The binder covers a mixed surface on a DUF211 domain-containing protein: parts of two helices, some neighboring strand residues and the loops around them. The binder is a nanobody (VHH) of 124 residues, and numbering runs sequentially along each chain rather than by an antibody scheme.

Target: MARGIRLLVLDVLKPHQPMVTDLALGLSELEGVDGVNITLVEIDKETENVKITIMGDNLDYEEIVRTIEEFGGVVHSIDMVAAGKRIIEEEETPQDKLEEY

Starting design: DVQLVESGGGLVQPGGSLRLSCAYSGSSLVVLNVDWYRQAPGKERELVAGIGYIPRFGADSTNYADSVKGRFTISRDSAKNTVYLQMNSLKPEDTAVYYCNATVKVGRGLENYWGQGTQVTVSS

The predicted pose of the binder on its target:
Amino acid sequence: MARGIRLLVLDVLKPHQPMVTDLALGLSELEGVDGVNITLVEIDKETENVKITIMGDNLDYEEIVRTIEEFGGVVHSIDMVAAGKRIIEEEETPQDKLEEY
Amino acid sequence: DVQLVESGGGLVQPGGSLRLSCAYSGSSLVVLNVDWYRQAPGKERELVAGIGYIPRFGADSTNYADSVKGRFTISRDSAKNTVYLQMNSLKPEDTAVYYCNATVKVGRGLENYWGQGTQVTVSS
């Protein structure tokens, strides 16, 4: 029965090594993980900021963070989490898209 | 606080070899990544090689600038808190001040610490 955390989107700061490819493979091997996407958001001389999206079943957040830290990453924020049998996507109303001046 | 000390620079003829050392120290320190940079006169500081440790795999990950691949080798001795840069087949264009940089986790951020640099001169 598919339960627990099914989707995590994390904002992560990392050094250049290890590379994002190593991190993606390492995360994909964790129990419960179906897929991993890592998108580079910003890269500079010393560090990289990446968005990590993890989908699966009964994801162990603490194990995921620990693994990210073993690859030198630091989790800045959880940008999204979805749990339960159905993933309910965030919906924007028209007012949410309009910015006040 | 983190302190980095480079050593091993000097004058060498073209085709020669040098081994640079970067020794780092500090209490309660977790060093995630050590990079070697170099800066020649009139040029910007550029990345030469980097090494990061992956505790989950018990292994290091390395990266090299294209200009040094096959000639330079970066390595780490964790027992001595030291990173080495073995430089072989040296060329005049390798002449520069070489700096090491350590990336350290501090809370929810990363901080970079620089050594003072060591001069490498490749000339006849």

All structures here are computed, so read every effect on binding as a prediction, not a measurement. Each step alters the incumbent, the best design so far, and its changes are carried forward only if the variant comes out ahead. Changes are always to the binder, and the residues they touch are always the target's. The first incumbent is the starting design, which the model cannot place on the target with confidence.

Problem. Step 1 is L110I in CDR3. With no reliable pose, L110 has no known partner. What does moving the branch in its side chain do?

Solution. The variant comes out behind in the prediction. It also lacks a reliable pose, so contacts cannot explain the difference.

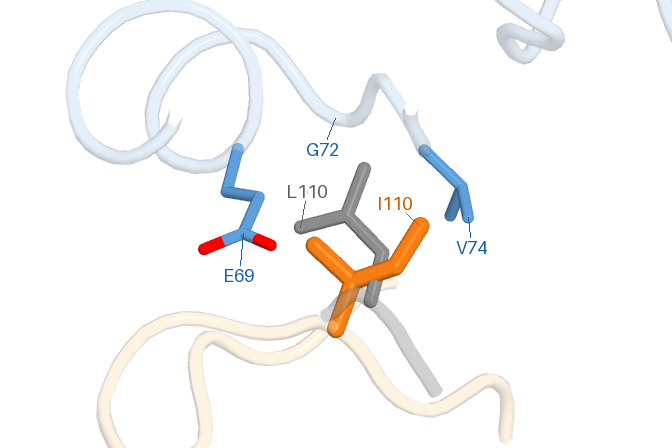
L110I near target E69, G72 and V74, with the old binder overlaid on the new pose, the old side chain in gray, the new in orange and target residues in blue. Only one of the repeated predictions is pictured each time, with dashes for its possible hydrogen bonds; only those that persist from model to model count as bonds in the text.

Problem. Step 2 combines I54Y/T103A/R108I, the first in CDR2 and the others in CDR3, none with established contacts. How does it compare?

Solution. The set is expected to hurt. Placement remains uncertain, and the cost of adding a ring cannot be separated from that of removing a hydroxyl or a charge.

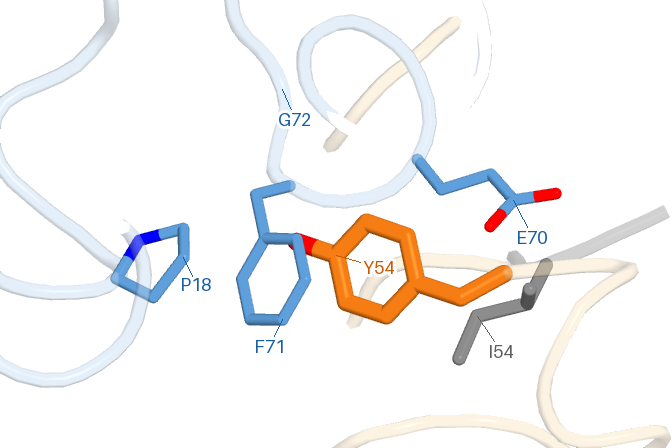
I54Y near target P18, E70, F71 and G72, with the old binder overlaid on the new pose.

Problem. Step 3, Y53W, enlarges a CDR2 aromatic residue whose partners are unknown. What is the effect?

Solution. Predicted binding is reduced. There is still no trustworthy interface from which to read a reason.

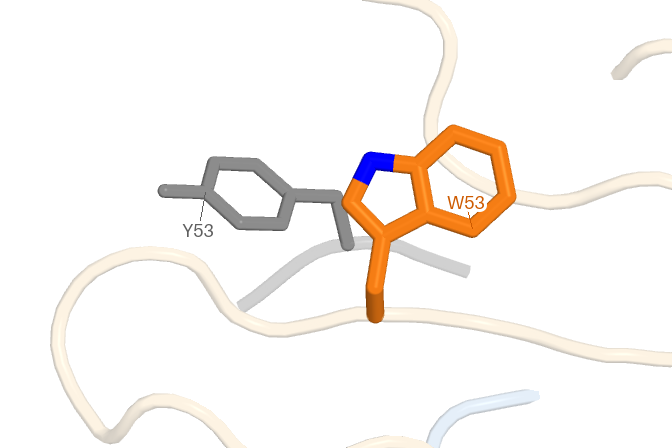
Y53W, with no target residue close enough to be drawn.

Problem. Step 4, P55Q, replaces a CDR2 proline that likewise has no assigned contacts. How does glutamine fare?

Solution. It comes out ahead in the prediction and becomes the incumbent, now with a credible pose. Q55 rests against target E70, and their backbones form a hydrogen bond. Proline restricts the backbone and has no amide hydrogen to donate, so removing it plausibly lets the loop pair with the end of this target helix.

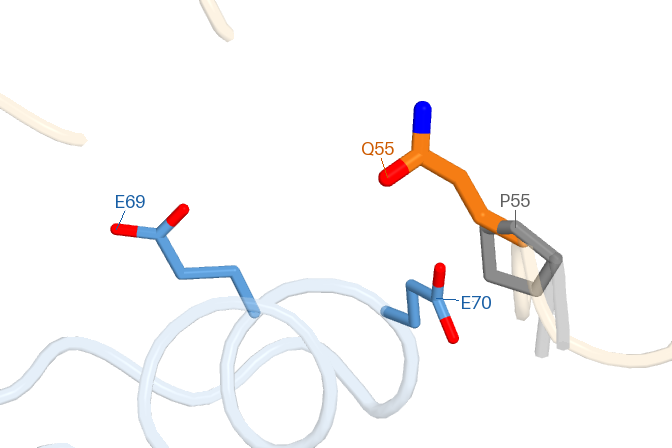
P55Q beside target E69 and E70.

Problem. Step 5 is L32R/N33S/T103I. In CDR1, L32 lies against target P15 and G72, while N33 and CDR3's T103 both touch P15. What follows?

Solution. Predicted binding is essentially unchanged, so the incumbent stays. R32 leaves P15 but hydrogen-bonds to the backbone of target G72 and G73. S33 keeps P15, and I103 reaches E46 as well as P15. Binder L110 loses target T47, so gains and losses may cancel.

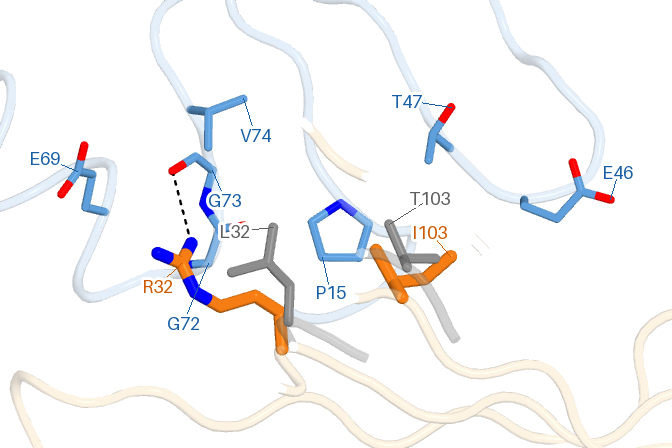
L32R and T103I among target P15, E46, T47, G72 and G73.

Problem. Step 6 applies N101L/K105R/R108G/L110G to CDR3. N101 grazes target E46, and K105 forms a salt bridge with E69 and touches V74. The backbone of R108 hydrogen-bonds to H76, and L110 nestles among L13, K14, T47 and V74. Where does this variant land?

Solution. It falls far behind in the prediction and has no dependable pose. The glycines remove leucine's packing and probably loosen the loop, though no change is tested alone.

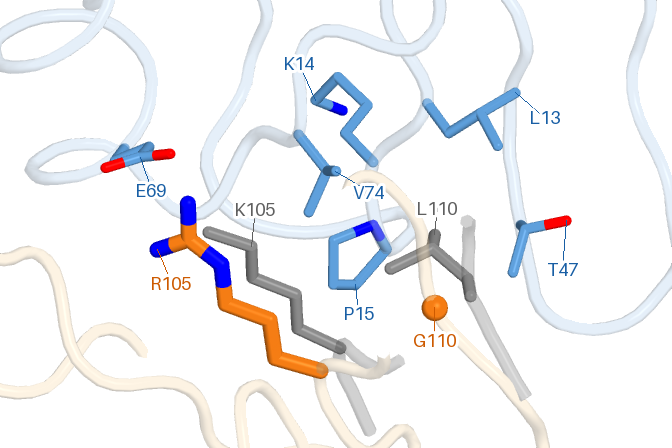
K105R and L110G overlaid on the earlier pose, near target L13, K14, T47, E69 and V74.

Problem. Step 7 is L32R/T103I/G109S. L32 contacts target P15 and G72, T103 contacts P15, and G109 in CDR3 only brushes L13 and V74. What does the model make of it?

Solution. Predicted binding is improved, and all three changes are carried forward. R32 lies on G72 and hydrogen-bonds to the backbone of G73, a natural role for a long donor beside a glycine loop. I103 sits against E46 and T47, while S109 remains peripheral. Serine might steady the loop, but this variant differs from step 5 at both 33 and 109, so the cause is unresolved.

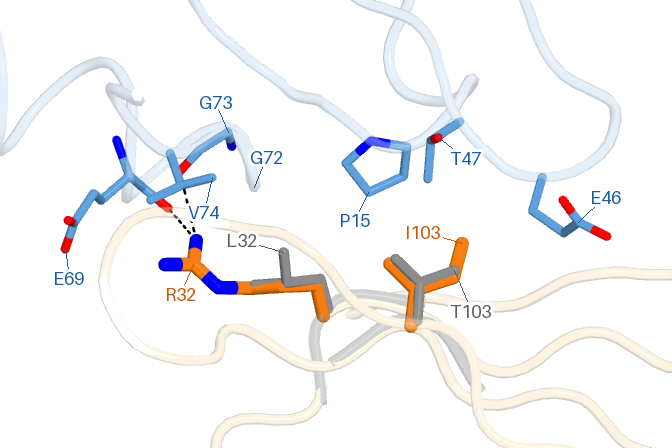
L32R and T103I with target P15, E46, T47, G72 and G73.

Problem. Step 8 is R32L/K105R/N112S. R32 touches target G72 and bonds to the G73 backbone, K105 pairs with E69 and touches V74, and N112 in CDR3 leans on E46. What is the net result?

Solution. This variant is less likely to bind, by the model. L32 keeps G72 but cannot make the hydrogen bond. R105 preserves the salt bridge, and S112 gains a hydrogen bond to E46. Elsewhere, binder R56 trades its backbone bond with target E70 for a bond to T67, and binder S61 meets P18. Binder F57 loses D22, and I103 loses T47. Giving up R32's bond is one possible cost among several.

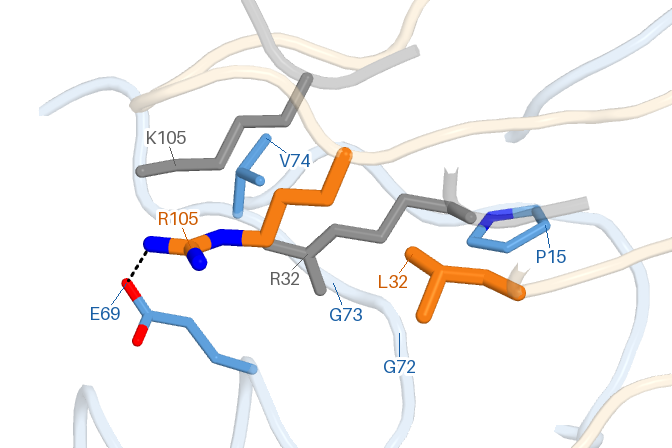
R32L and K105R near target E69, G72, G73 and V74.

Problem. Step 9, I103T, restores the original threonine where isoleucine contacts target E46 and T47. Does it matter?

Solution. The reversal is expected to hurt. T103 only skims those residues. This isolated change suggests that the larger, nonpolar isoleucine fills the space against the target loop better, and that it contributed in step 7.

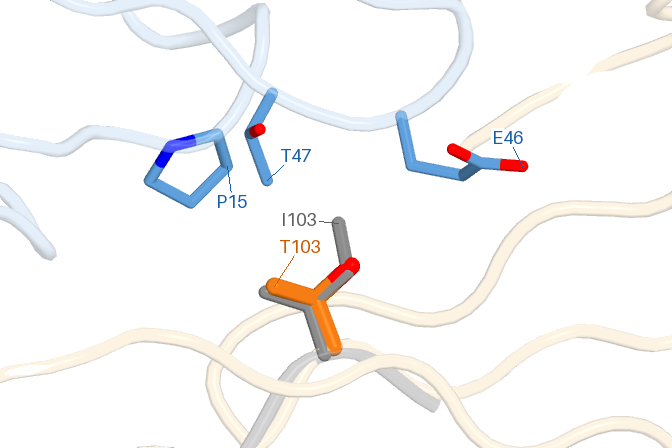
I103T beside target P15, E46 and T47.

Problem. Step 10 is Q55H/R108L/S109W. Q55 pairs backbones with target E70, R108 bonds through its backbone to H76, and S109 lightly touches L13 and V74. How do the replacements fare?

Solution. Predicted binding is sharply reduced, and the pose becomes uncertain. Backbone bonds can in principle survive such swaps, so crowding by tryptophan or an altered loop shape may be responsible.

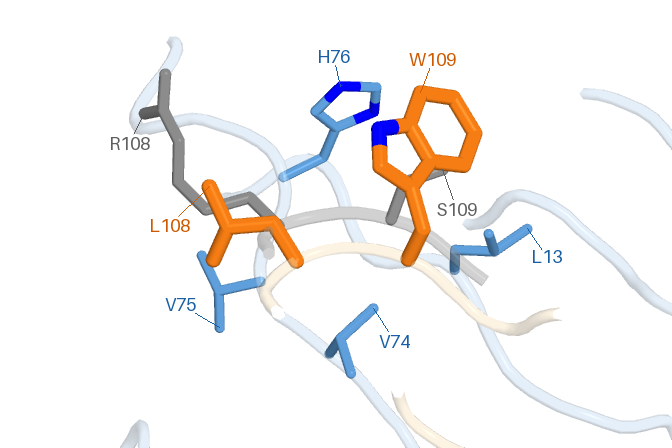
R108L and S109W near target L13, V74, V75 and H76.

Problem. Step 11 is N101I/S109G/N112D. N101 grazes target E46, N112 rests on it, and S109 brushes L13 and V74. What happens?

Solution. The variant comes out far behind in the prediction, without a credible pose. Aspartate would put a negative charge beside E46, making repulsion a reasonable suspect, though the other changes may contribute.

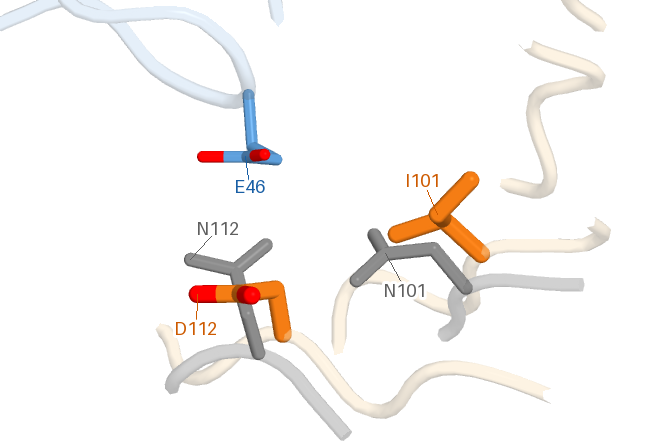
N112D and N101I beside target E46.

Problem. Step 12 makes N33R/I54P/R108Y across all three CDRs. N33 just reaches target P15, I54 lies on P18, and R108's backbone bonds to H76. What is expected?

Solution. The combination is expected to hurt badly, and the model no longer settles on a placement. Proline could distort CDR2 next to Q55, or arginine could crowd P15; the step cannot distinguish these explanations.

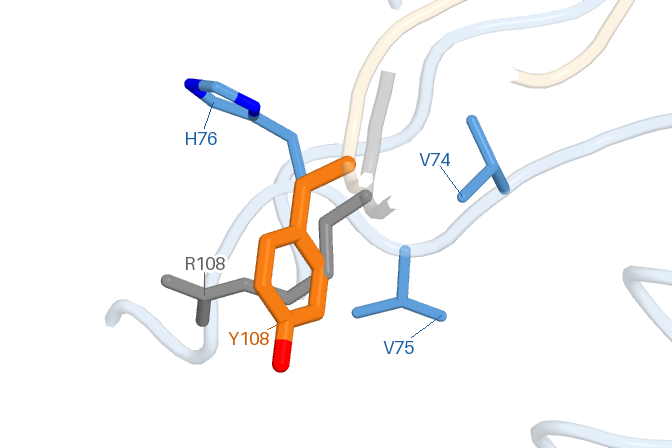
R108Y near target V74, V75 and H76.

Problem. Step 13 is R56I in CDR2. R56 lies against target E70 and F71, and holds E70 by both a salt bridge and a backbone hydrogen bond. How does isoleucine compare?

Solution. Binding is far less likely, by the model, and this change alone costs the pose. A short, branched hydrocarbon probably lacks the reach and polar tip that suit this partly acidic surface.

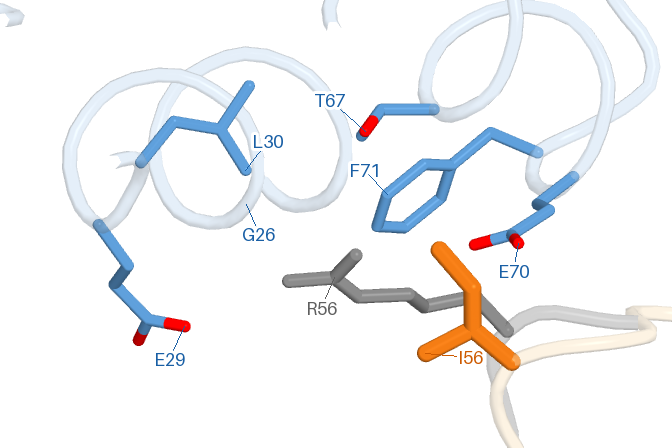
R56I overlaid on the earlier pose, near target E29, T67, E70 and F71.

Problem. Step 14 is R56G/F57Q/S109T. R56 engages target E70 and F71, its CDR2 neighbor F57 touches D22 and F71, and S109 grazes L13 and V74. Which way does it go?

Solution. Predicted binding is greatly reduced, with no reliable placement. Removing both the arginine and the ring likely uncovers F71 and gives up the charge pairing with E70. Threonine's share is unknown.

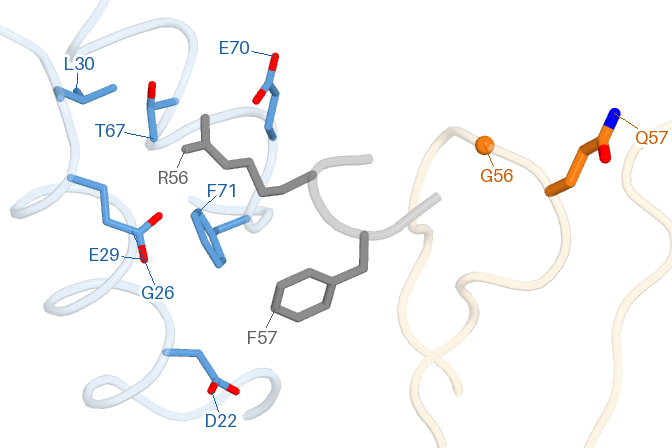
R56G and F57Q overlaid on the earlier pose, near target D22, E70 and F71.

Problem. Step 15 is R32Y/R56Y/N101Q/R108H. R32 contacts target G72 and G73, R56 contacts E70 and F71, N101 skims E46, and R108's backbone bonds to H76. What is the result?

Solution. It comes out behind in the prediction, but keeps a pose. Y32 retains G72 and loses the G73 bond. Y56 gives up the salt bridge, yet keeps the backbone bond to E70, lies along G26, T67 and F71, and hydrogen-bonds to E29. Q101 presses on E46, H108 preserves the H76 bond, and binder L110 gains P15. Tyrosine's length and polar tip may partly substitute for arginine at 56, but the new contacts apparently do not repay the losses.

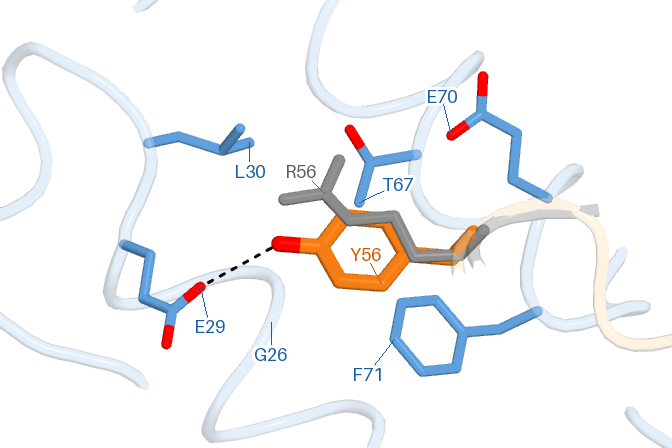
R56Y among target G26, E29, T67, E70 and F71.

Problem. Step 16 is R56N/N101R/K105W/L110Y. R56 and K105 form salt bridges with target E70 and E69 respectively, N101 grazes E46, and L110 sits among L13, K14, T47 and V74. How does this set do?

Solution. It is expected to hurt greatly, and no convincing pose remains. Asparagine is probably too short to replace R56, and the bulkier CDR3 residues may not fit.

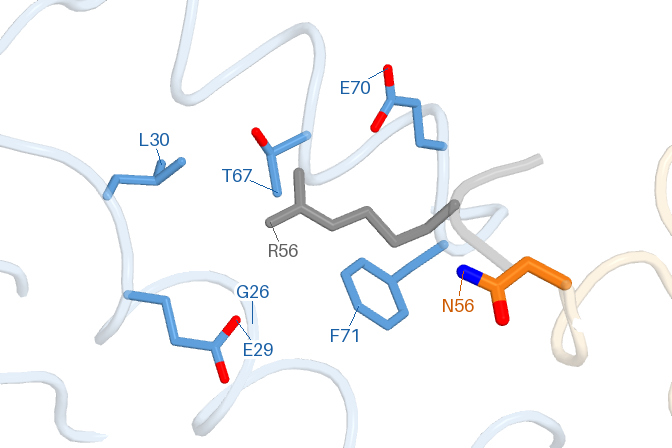
R56N overlaid on the earlier pose, near target E29, T67, E70 and F71.

Problem. Step 17 is R56K/K105R/R108G/L110H. R56 pairs with target E70, K105 with E69 and R108's backbone with H76, while L110 touches L13, K14, T47 and V74. What comes of it?

Solution. The variant falls far behind in the prediction and cannot be placed reliably. Lysine keeps the charge at 56 but lacks arginine's flat, multi-donor tip. It may not be at fault, however, since positions 108 and 110 also changed, as in step 6.

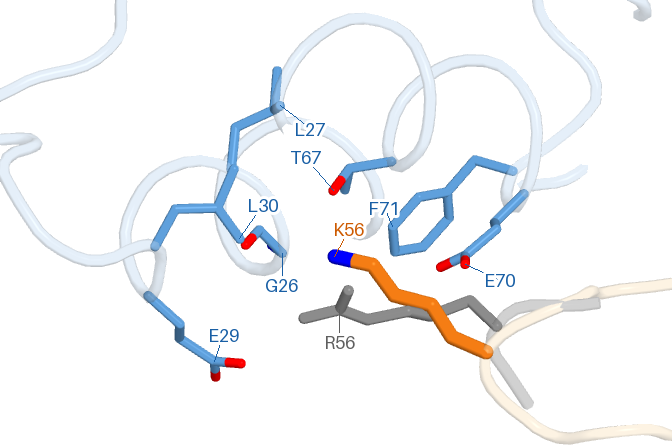
R56K overlaid on the earlier pose, near target E29, T67, E70 and F71.

Problem. Step 18 is N33S/F57Y/K105A/N112S. N33 just reaches target P15, F57 touches D22 and F71, K105 pairs with E69 and touches V74, and N112 rests on E46. Where does it stand?

Solution. Predicted binding is greatly improved, and this becomes the incumbent. S33 settles against P15, Y57 keeps F71 but leaves D22, and S112 hydrogen-bonds to E46. A105 gives up the salt bridge and only grazes V74. Binder R56 exchanges its backbone bond with E70 for contact and a hydrogen bond with T67, and binder S61 meets P18.

Smaller side chains may let the binder seat better, but no single change earns the credit. N33S appeared in step 5 without a net gain, and step 8 showed the same new contacts at 56, 61 and 112, so the contacts do not fully explain the outcome.

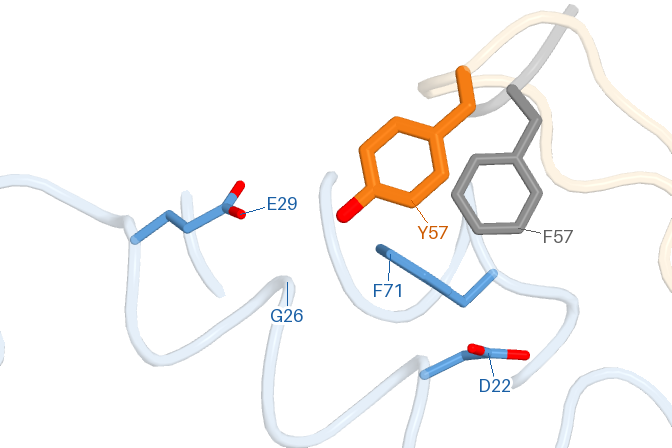
F57Y near target D22, G26, E29 and F71.

Problem. Step 19 is G50R/G52L/I103N. Both CDR2 glycines lightly touch target Q17, and I103 lies against P15, E46 and T47. What is the effect?

Solution. The variant is far less likely to bind, by the model, and its pose is uncertain. Large side chains may not fit where the glycines sit, and polar asparagine probably sacrifices isoleucine's packing, consistent with step 9.

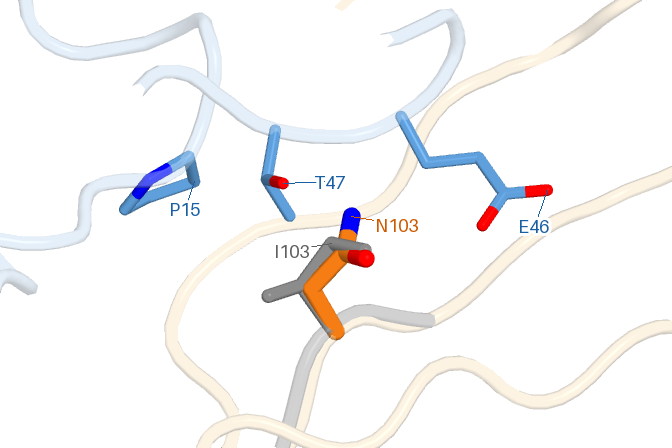
I103N overlaid on the earlier pose, beside target P15, E46 and T47.

The best design is the one from step 18, carrying L32R/N33S/P55Q/F57Y/T103I/K105A/G109S/N112S. It comes out far ahead of the start in the prediction, although its modelled interface is only moderately confident.

Final design: DVQLVESGGGLVQPGGSLRLSCAYSGSSLVVRSVDWYRQAPGKERELVAGIGYIQRYGADSTNYADSVKGRFTISRDSAKNTVYLQMNSLKPEDTAVYYCNAIVAVGRSLESYWGQGTQVTVSS

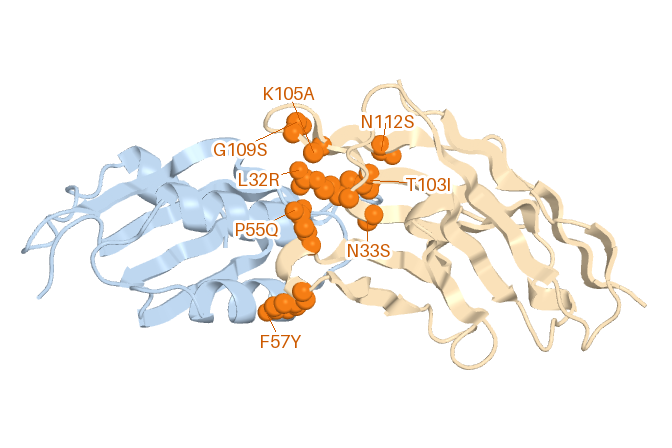
The whole final complex, with the target in pale blue, the binder in pale orange and side chains that differ from the start as orange spheres.

For this target, the predictions favor a CDR2 fitted to the helical surface at T67, E70 and F71. That means glutamine rather than proline at binder position 55, pairing backbones with E70, and a long, polar-tipped residue at 56, with arginine the best seen. Binder I54 and an aromatic residue at 57 cover target F71. In CDR3, they favor nonpolar isoleucine at 103 against target P15, E46 and T47, and leucine at 110 against L13, K14, T47 and V74. Positions 55, 56 and 103 have the clearest support, from single changes made or tested with a pose in hand.

With less certainty, the predictions favor binder R32 donating to the target's G72 and G73 backbone, small residues at 33 and 105, serine at 112 bonding to E46, and R108 retained with its backbone bond to H76. The salt bridge to target E69 appears dispensable. The binder framework completes the interface: Y37 and R45 meet target K45, S61 and N63 meet Q17, and W114 meets E46.

The predictions argue against short side chains at binder position 56 and smaller or polar ones at 103. On evidence from combined changes only, they also disfavor a negative charge facing target E46, proline at 54, glycine at 108 or 110, and added bulk at 50, 52 or 109.